User: An arginine sits beside a patch of leucine and methionine on my target, a phage gp6-like head-tail connector protein from Bacillota.

The target sequence is: MSTDTILELVKAREGISSNVRDTYLLAIINGVIRELENEKSIALDEKDANHLMFIVDYTSWRYNNRDSDNMPRHLQYRLHNLIIQYREVPVNELE

My starting minibinder is: SSKELRKVLKTMFKLAKANDLEGFKRFASSVYREYEGDPDFVRRLTSYYDIFLDYFESDLAAARRAASQ

Predicted complex (target, then binder):
């Protein structure tokens, strides 16, 4: 995934004008990418706007709600859609 | 120039969240006209503009509309 593009979009979305928090934001971005790929088995595509915009919105939510496990319903819906439609390995190739 | 780009992108996000494609296109046209003398800005903006256009027509935008019904 293009983390530079994601970082710029997150900063734009949140109105962040400086580079002071870039390392922290990148850590969140990378954590989101790892969760989607490794825990949810989603085959992320850096050219897919659906994937990019979800990562941006999910990162923004984590940035603002560090201690919350209560993901907003609109993000839950989008995550479930990504899981169903973009699983990394087709079932017939698994077994 | 990065700060200016981020301000433009923030407005584009607001229009995307409102699902306002016509407003998005009008805003983008005004930005391209305003910054036509800054080719580096225009080149950077275009890469993001394409992402937003793809988003407006993506399955994700359709899923958002379905979730709000």
């Amino acid at each position: 995934m293009s983390t530079d593009t994601i970082l710029e979009l997150v900063k734009a979305r949140e109105g962040i004008s400086s580079n002071v928090r870039d390392t922290y934001l990148l850590a969140i971005i990378n954590g989101v990418i790892r969760e989607l790929e490794n825990e949810k088995s989603i085959a992320l595509d850096e050219k897919d706007a659906n994937h990019l915009m979800f990562i941006v919105d999910y990162t923004s939510w984590r940035y603002n709600n560090r201690d919350s496990d209560n993901m907003p319903r609109h993000l839950q819906y989008r995550l479930h859609n990504l899981i169903i439609q973009y699983r990394e390995v087709p079932v017939n190739e698994l077994e | 120039s990065s700060k200016e780009l981020r301000k433009v992108l923030k407005t584009m996000f607001k229009l995307a969240k409102a699902n306002d494609l016509e407003g998005f296109k009008r805003f983008a046209s005004s930005v391209y006209r305003e910054y036509e003398g800054d080719p580096d800005f225009v080149r950077r903006l275009t890469s993001y503009y394409d992402i937003f256009l793809d988003y407006f027509e993506s399955d994700l935008a359709a899923a958002r509309r379905a979730a709000s019904q």

How do they meet?

Reply: Every structure and outcome here is computed, and none rests on a binding measurement. On the binder's first helix, F13 lies against that arginine, target R13, and against target L9, M53 and V56. Binder K17 is also near the arginine, binder L9 touches target A12, and binder R6 forms a salt bridge with target E8. On the binder's third helix, Y48, I51, F52 and Y55 cover largely hydrophobic surface, while S58 hydrogen-bonds to target N50. Each candidate is made from and compared with the reference, meaning the best design so far.

User: What does L9K+Y48K do to the binder?

Reply: It is predicted to impair binding. In the reference, binder L9 rests on target A12, and binder Y48 on target E8 and L9. The candidate has no reliable pose. Charged lysines probably suit these greasy contacts poorly, but their effects cannot be separated.

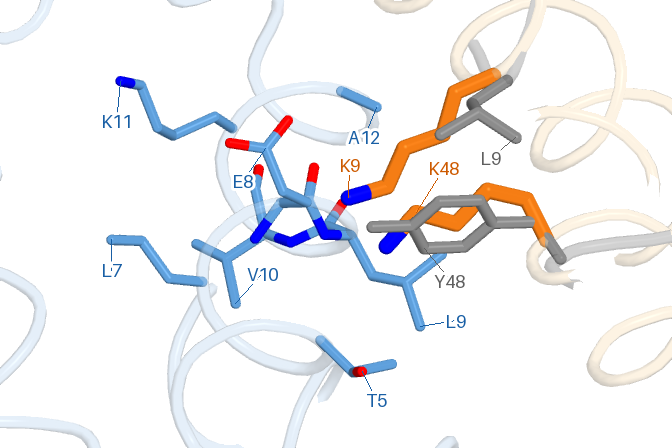
L9K+Y48K overlaid on the reference pose near target E8, L9 and A12, with old side chains gray, new ones orange and target residues blue. In every panel, a dashed line is a polar contact in that particular model; the text counts only contacts that most of the models share.

User: And Y48L alone?

Reply: This is a poorer predicted binder, and its placement is uncertain. Leucine is still hydrophobic, so the contact with target E8 and L9 may depend on the reach and flat face of tyrosine.

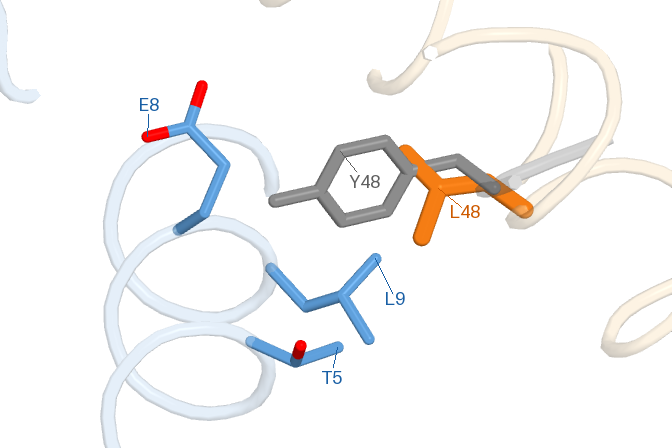
Y48L with target T5, E8 and L9.

User: What about I51V+S58A?

Reply: The modelled interface deteriorates, leaving no dependable pose. Valine shortens the side chain that touches target L52, and alanine lacks the hydroxyl that bonds to target N50. Either loss could matter.

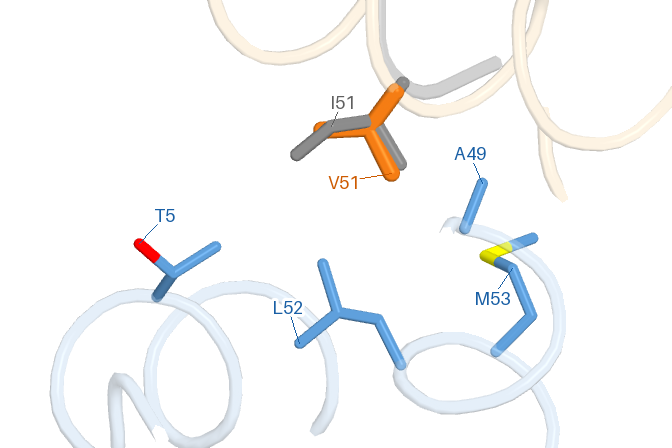
I51V with target A49, L52 and M53.

User: How does R6K+F13I fare?

Reply: It is predicted to bind worse. Lysine keeps the charge that pairs with target E8 but lacks arginine's broad hydrogen-bonding head, while isoleucine removes the ring from the hydrophobic patch. Without a trustworthy pose, the cause stays open.

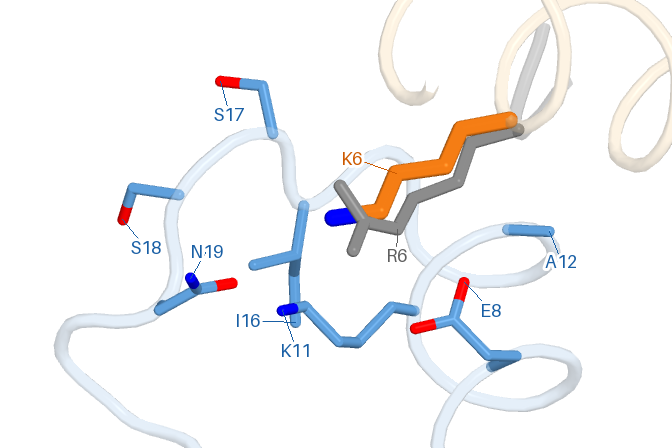
R6K overlaid on the reference pose near target E8, K11 and A12.

User: And L9R+F13I+S58E+L60F?

Reply: The set is predicted to impair binding, and the binder cannot be placed reliably. It puts charges at the contacts with target A12 and N50 and shrinks binder F13, any of which might be costly. Binder L60 has no consistent target contact to lose.

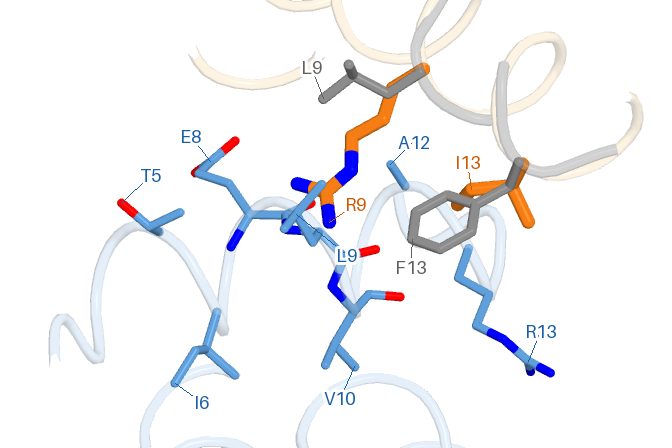
F13I and L9R overlaid on the reference pose near target L9, A12 and R13.

User: What happens with R6K+D59T?

Reply: The candidate is a poorer predicted binder, with no settled pose. Binder D59 only grazes target N50, whereas binder R6 engages target E8, K11 and A12. That makes R6K the likelier cause, though it is not isolated.

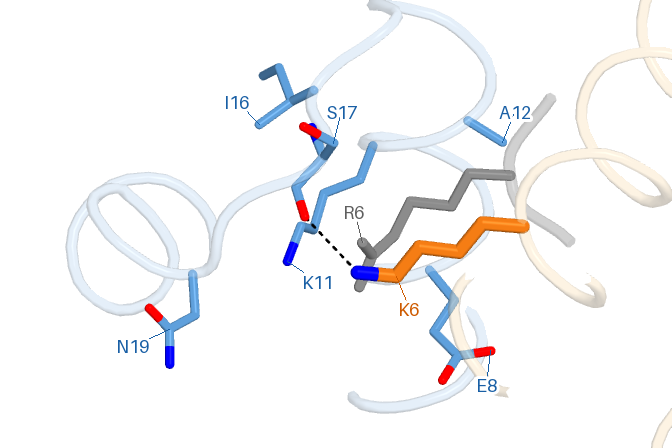
R6K with target E8, K11 and A12.

User: What of L9M+F13I+Y48R+A63M?

Reply: It is predicted to bind worse, and its new contacts are unclear. Binder F13 and Y48 both lose the rings that lie against target L9. That plausibly matters more than methionine beside target A12 or at binder position 63, which hardly reaches target Y77.

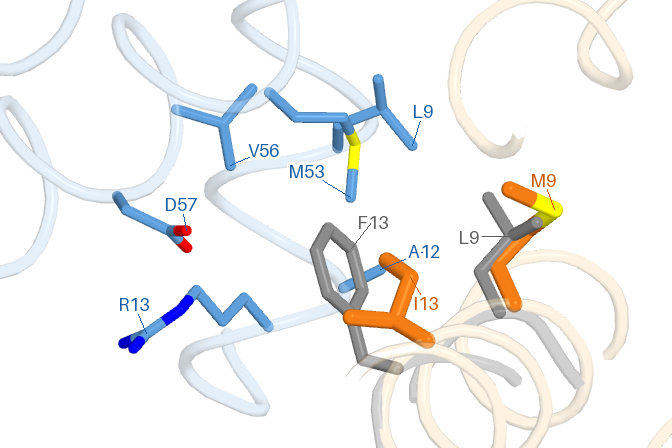
F13I and L9M overlaid on the reference pose near target L9, A12, R13 and M53.

User: And K3Y+R6E+S58L+L60V?

Reply: The modelled interface deteriorates, and no clear pose emerges. R6E would face target E8 with a like charge, and S58L cannot keep the hydrogen bond to target N50. Binder K3 only brushes target S17 and binder L60 has no regular partner, so those mutations may matter less.

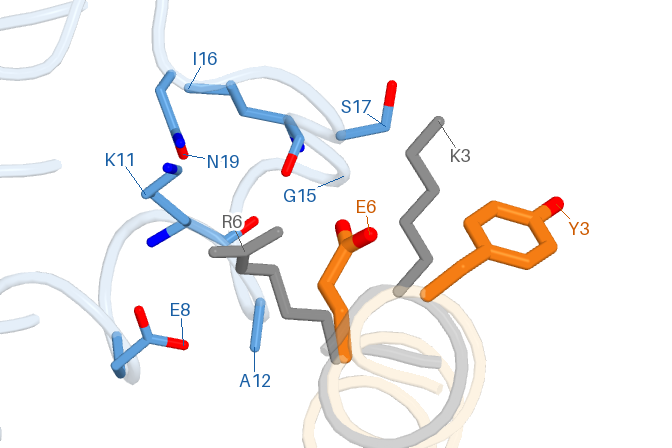
R6E and K3Y overlaid on the reference pose near target E8, K11 and S17.

User: How about F13Q+A63F?

Reply: This is a poorer predicted binder, again of uncertain placement, so the start remains the reference. Binder A63 is peripheral, which suggests that the main cost is a polar glutamine where phenylalanine covers target L9, M53 and V56.

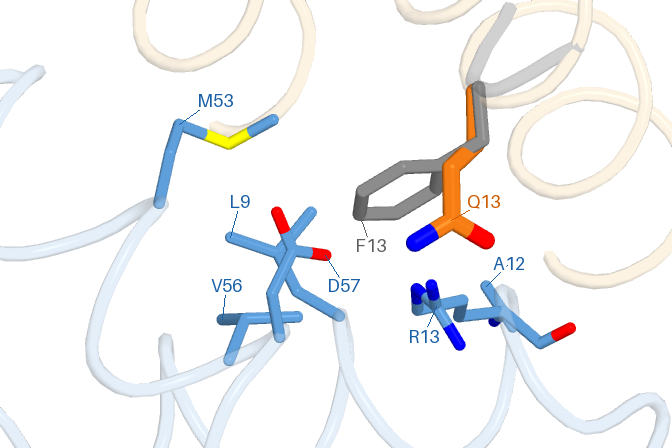
F13Q overlaid on the reference pose near target L9, R13, M53 and V56.

User: What does K17D do?

Reply: It is predicted to improve binding greatly, and this candidate becomes the reference. Lysine holds a positive charge close to target R13, whereas aspartate forms a salt bridge with it. Turning repulsion into attraction is the likely explanation, and here a single mutation is responsible. Elsewhere, binder R44 gains a salt bridge with target E8 and binder Y48 reaches target T5, while binder F13 loses touch with target V56.

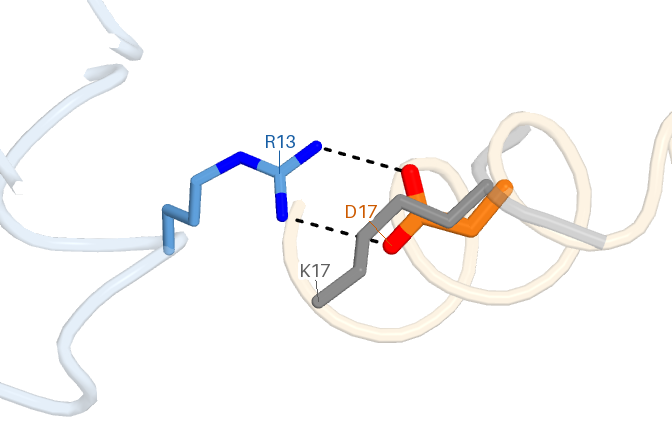
K17D with target R13.

User: And D54S+D59Q on that background?

Reply: The pair is predicted to bind better and is carried forward. Binder position 54 skims target A49 before and after, position 59 has no lasting contact in either form, and binder K3 leaves target S17. Both mutations remove negative charge, but the contacts do not explain the gain.

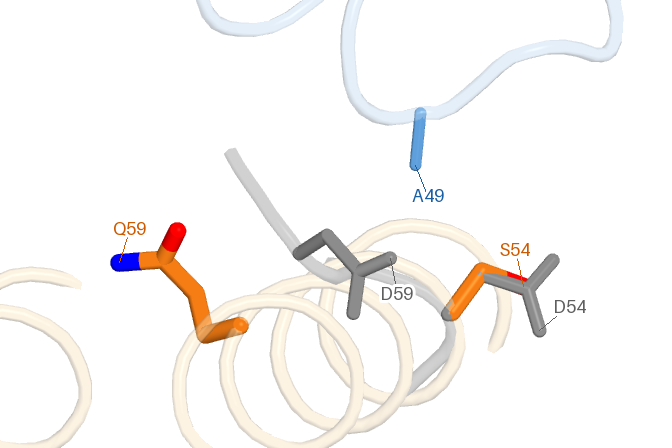
D54S+D59Q with target A49.

User: What does F13I do by itself?

Reply: Predicted binding is about the same, so the reference keeps F13. Isoleucine holds on to target L9 and R13 but not M53. Binder L9 now meets target L9 and binder K10 meets target A12, perhaps compensating, although binder R44 loses its salt bridge. A ring at position 13 thus appears dispensable in this background, which cautions against blaming F13I for the earlier combinations.

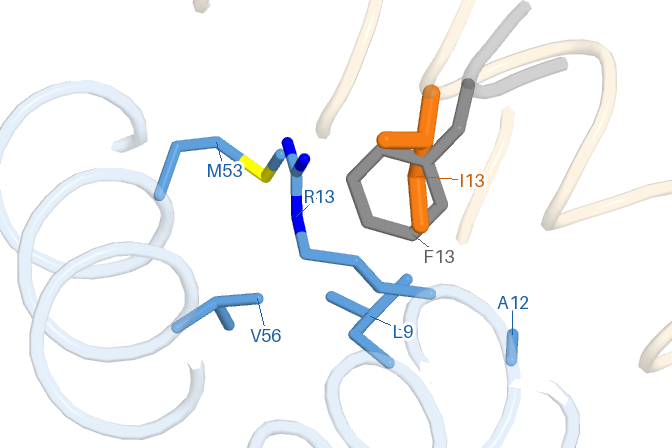
F13I with target L9, R13 and M53.

User: And F13Q+Y55V?

Reply: The modelled interface deteriorates sharply. Glutamine hydrogen-bonds to target R13 and the backbone of target L9, but gives up target M53. Valine still touches target A49 and M53, as tyrosine does. The new bonds may not repay the cost of burying a polar group, and valine offers less surface; either mutation could contribute.

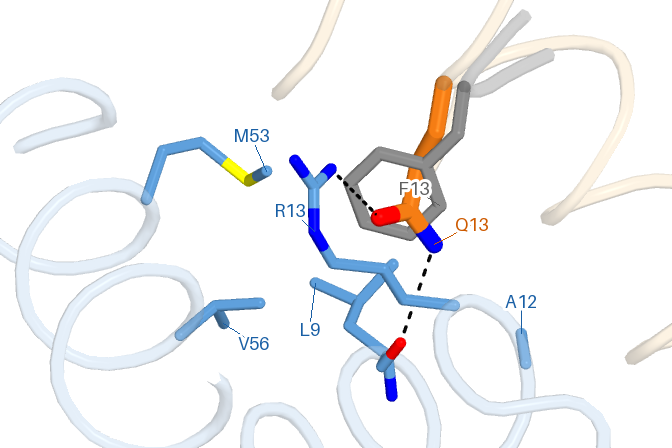
F13Q with target L9, R13 and M53.

User: What about R6S+L9R?

Reply: It is a far poorer predicted binder. In the reference, binder R6 pairs with target E8, lies along target K11 and A12, and hydrogen-bonds to the backbone of target I16 and S17. Serine keeps none of this. The new binder R9 trades leucine's contact with target A12 for a salt bridge to target E8, which binder Y48 no longer touches. A bridge from another position apparently cannot make up for these losses.

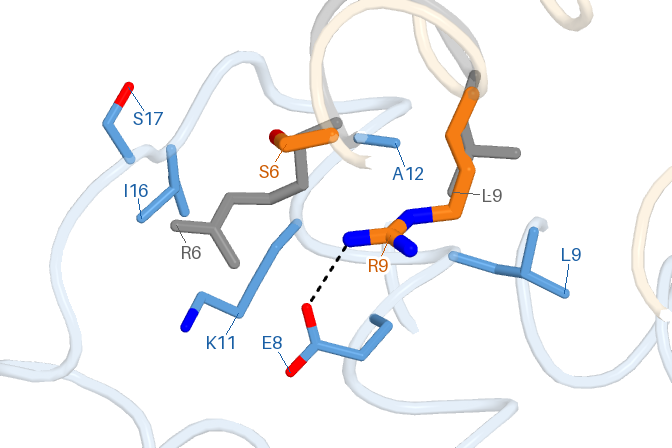
R6S+L9R with target E8, A12, I16 and S17.

User: How does F52I+S54V compare?

Reply: It is predicted to bind worse. Binder F52 spans target L9 and M53, but isoleucine reaches only the former. Binder V54 and I51 gain contact with target A49, and binder Y55 hydrogen-bonds to target R78. These additions seem not to offset the missing ring, though F52I is not isolated.

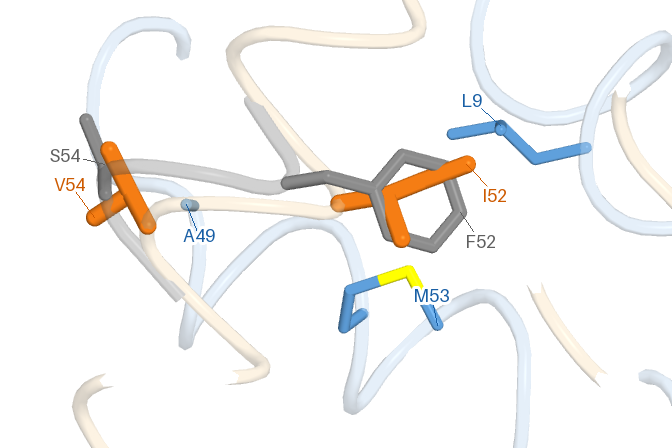
F52I+S54V with target L9, A49 and M53.

User: And R6W+F52M+S54I+S58H?

Reply: The combination is predicted to impair binding severely. Tryptophan lies against the target's G15 to S17 loop and makes backbone hydrogen bonds, but target E8 loses its salt bridges to binder positions 6 and 44. Binder M52 misses target M53, and binder H58 touches target N50 without serine's hydrogen bond. Added bulk, including binder I54 against target A49, seems a poor substitute for those pairings.

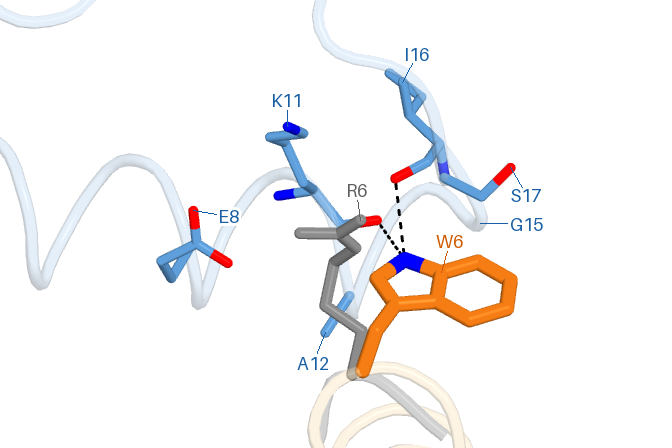
R6W with target E8, K11, G15, I16 and S17.

User: What happens with S2R+R6H+F13M+S54M?

Reply: The modelled interface deteriorates. Binder R2 gains a salt bridge with target E8, but sits near the positive target K11. Binder H6 hydrogen-bonds to target E8 and loses arginine's bonds to the loop. Binder M13 keeps phenylalanine's partners and adds target A12, while binder M54 stays marginal. Binder R44 also loses its bridge, and binder D17 nears the negative target D57, so poorer charge matching may contribute.

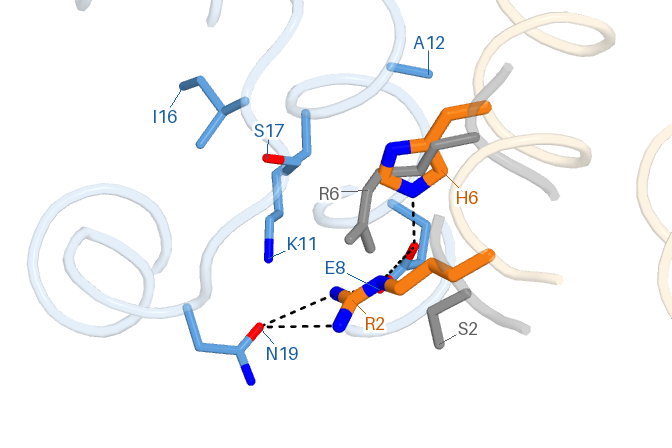
R6H and S2R with target E8, K11 and N19.

User: And K7R+A16I+N19L+Y48L?

Reply: This is a poorer predicted binder. Binder positions 7, 16 and 19 make no persistent target contact before or after. Binder Y48 covers target T5, E8 and L9, whereas leucine scarcely reaches T5. Binder L9 also leaves target A12, and binder R44 loses its bridge. Y48L is the probable cause, in keeping with its earlier effect alone.

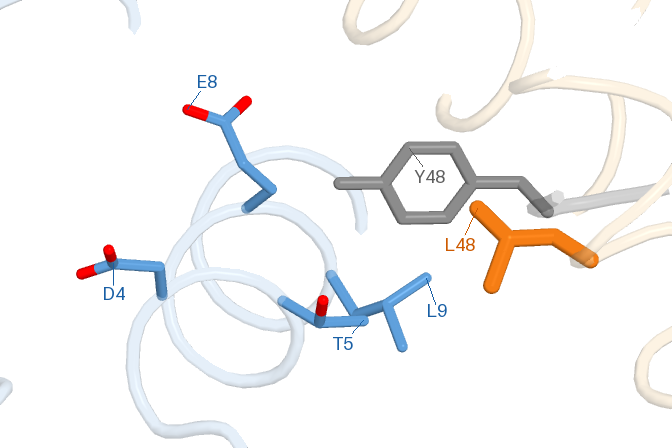
Y48L with target T5, E8 and L9.

User: What about L15F+A18S+N19R+L60A?

Reply: It is predicted to improve binding and becomes the reference. None of these binder positions holds a contact with the target in either form, so direct contacts offer no explanation. An effect on how the binder's helices sit together is possible, but no single mutation can take the credit.

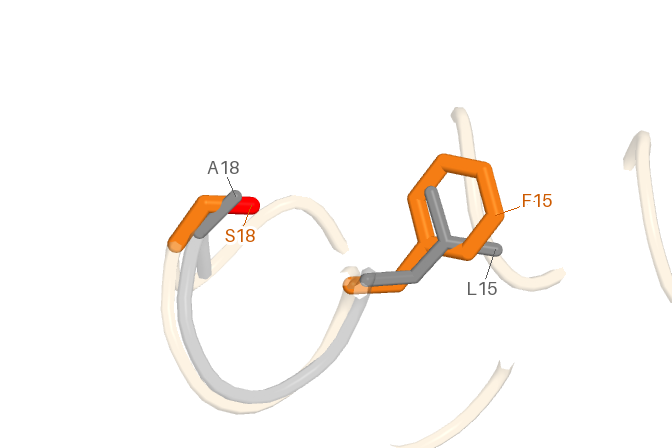
L15F and A18S, with no target residue near enough to be drawn.

User: Which design is best overall?

Reply: That last candidate, which is predicted to bind far better than the start and has a confidently modelled interface. It carries L15F+K17D+A18S+N19R+D54S+D59Q+L60A.

Its sequence is: SSKELRKVLKTMFKFADSRDLEGFKRFASSVYREYEGDPDFVRRLTSYYDIFLSYFESQAAAARRAASQ

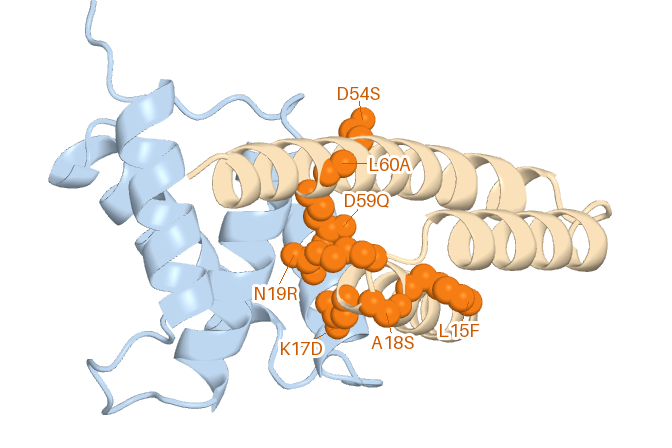
The whole final complex, with the target pale blue, the binder pale orange and side chains that differ from the start as orange spheres.

User: What does this target want from a binder?

Reply: The predictions favor matched charges around a hydrophobic center. The clearest preference is for aspartate over lysine at binder position 17, facing target R13. They also favor arginine at position 6, which reaches both target E8 and the backbone of target I16 and S17, with binder R44 also pairing with E8.

In the center, they favor tyrosine at binder position 48, over target T5, E8 and L9, and a hydrophobic residue at 13, where phenylalanine and isoleucine do about equally well. The best design also keeps binder L9 against target A12, binder I51 against target L52, and binder F52 and Y55 over target M53, with that tyrosine hydrogen-bonding to target R78. Support for these residues, and for R6, comes only from combined mutations.

The predictions argue against a positive charge facing target R13 and against leucine at binder position 48. More tentatively, they disfavor replacing binder R6, putting polar side chains at 9 or 13, and removing the rings at 52 and 55, even when new contacts appear in exchange.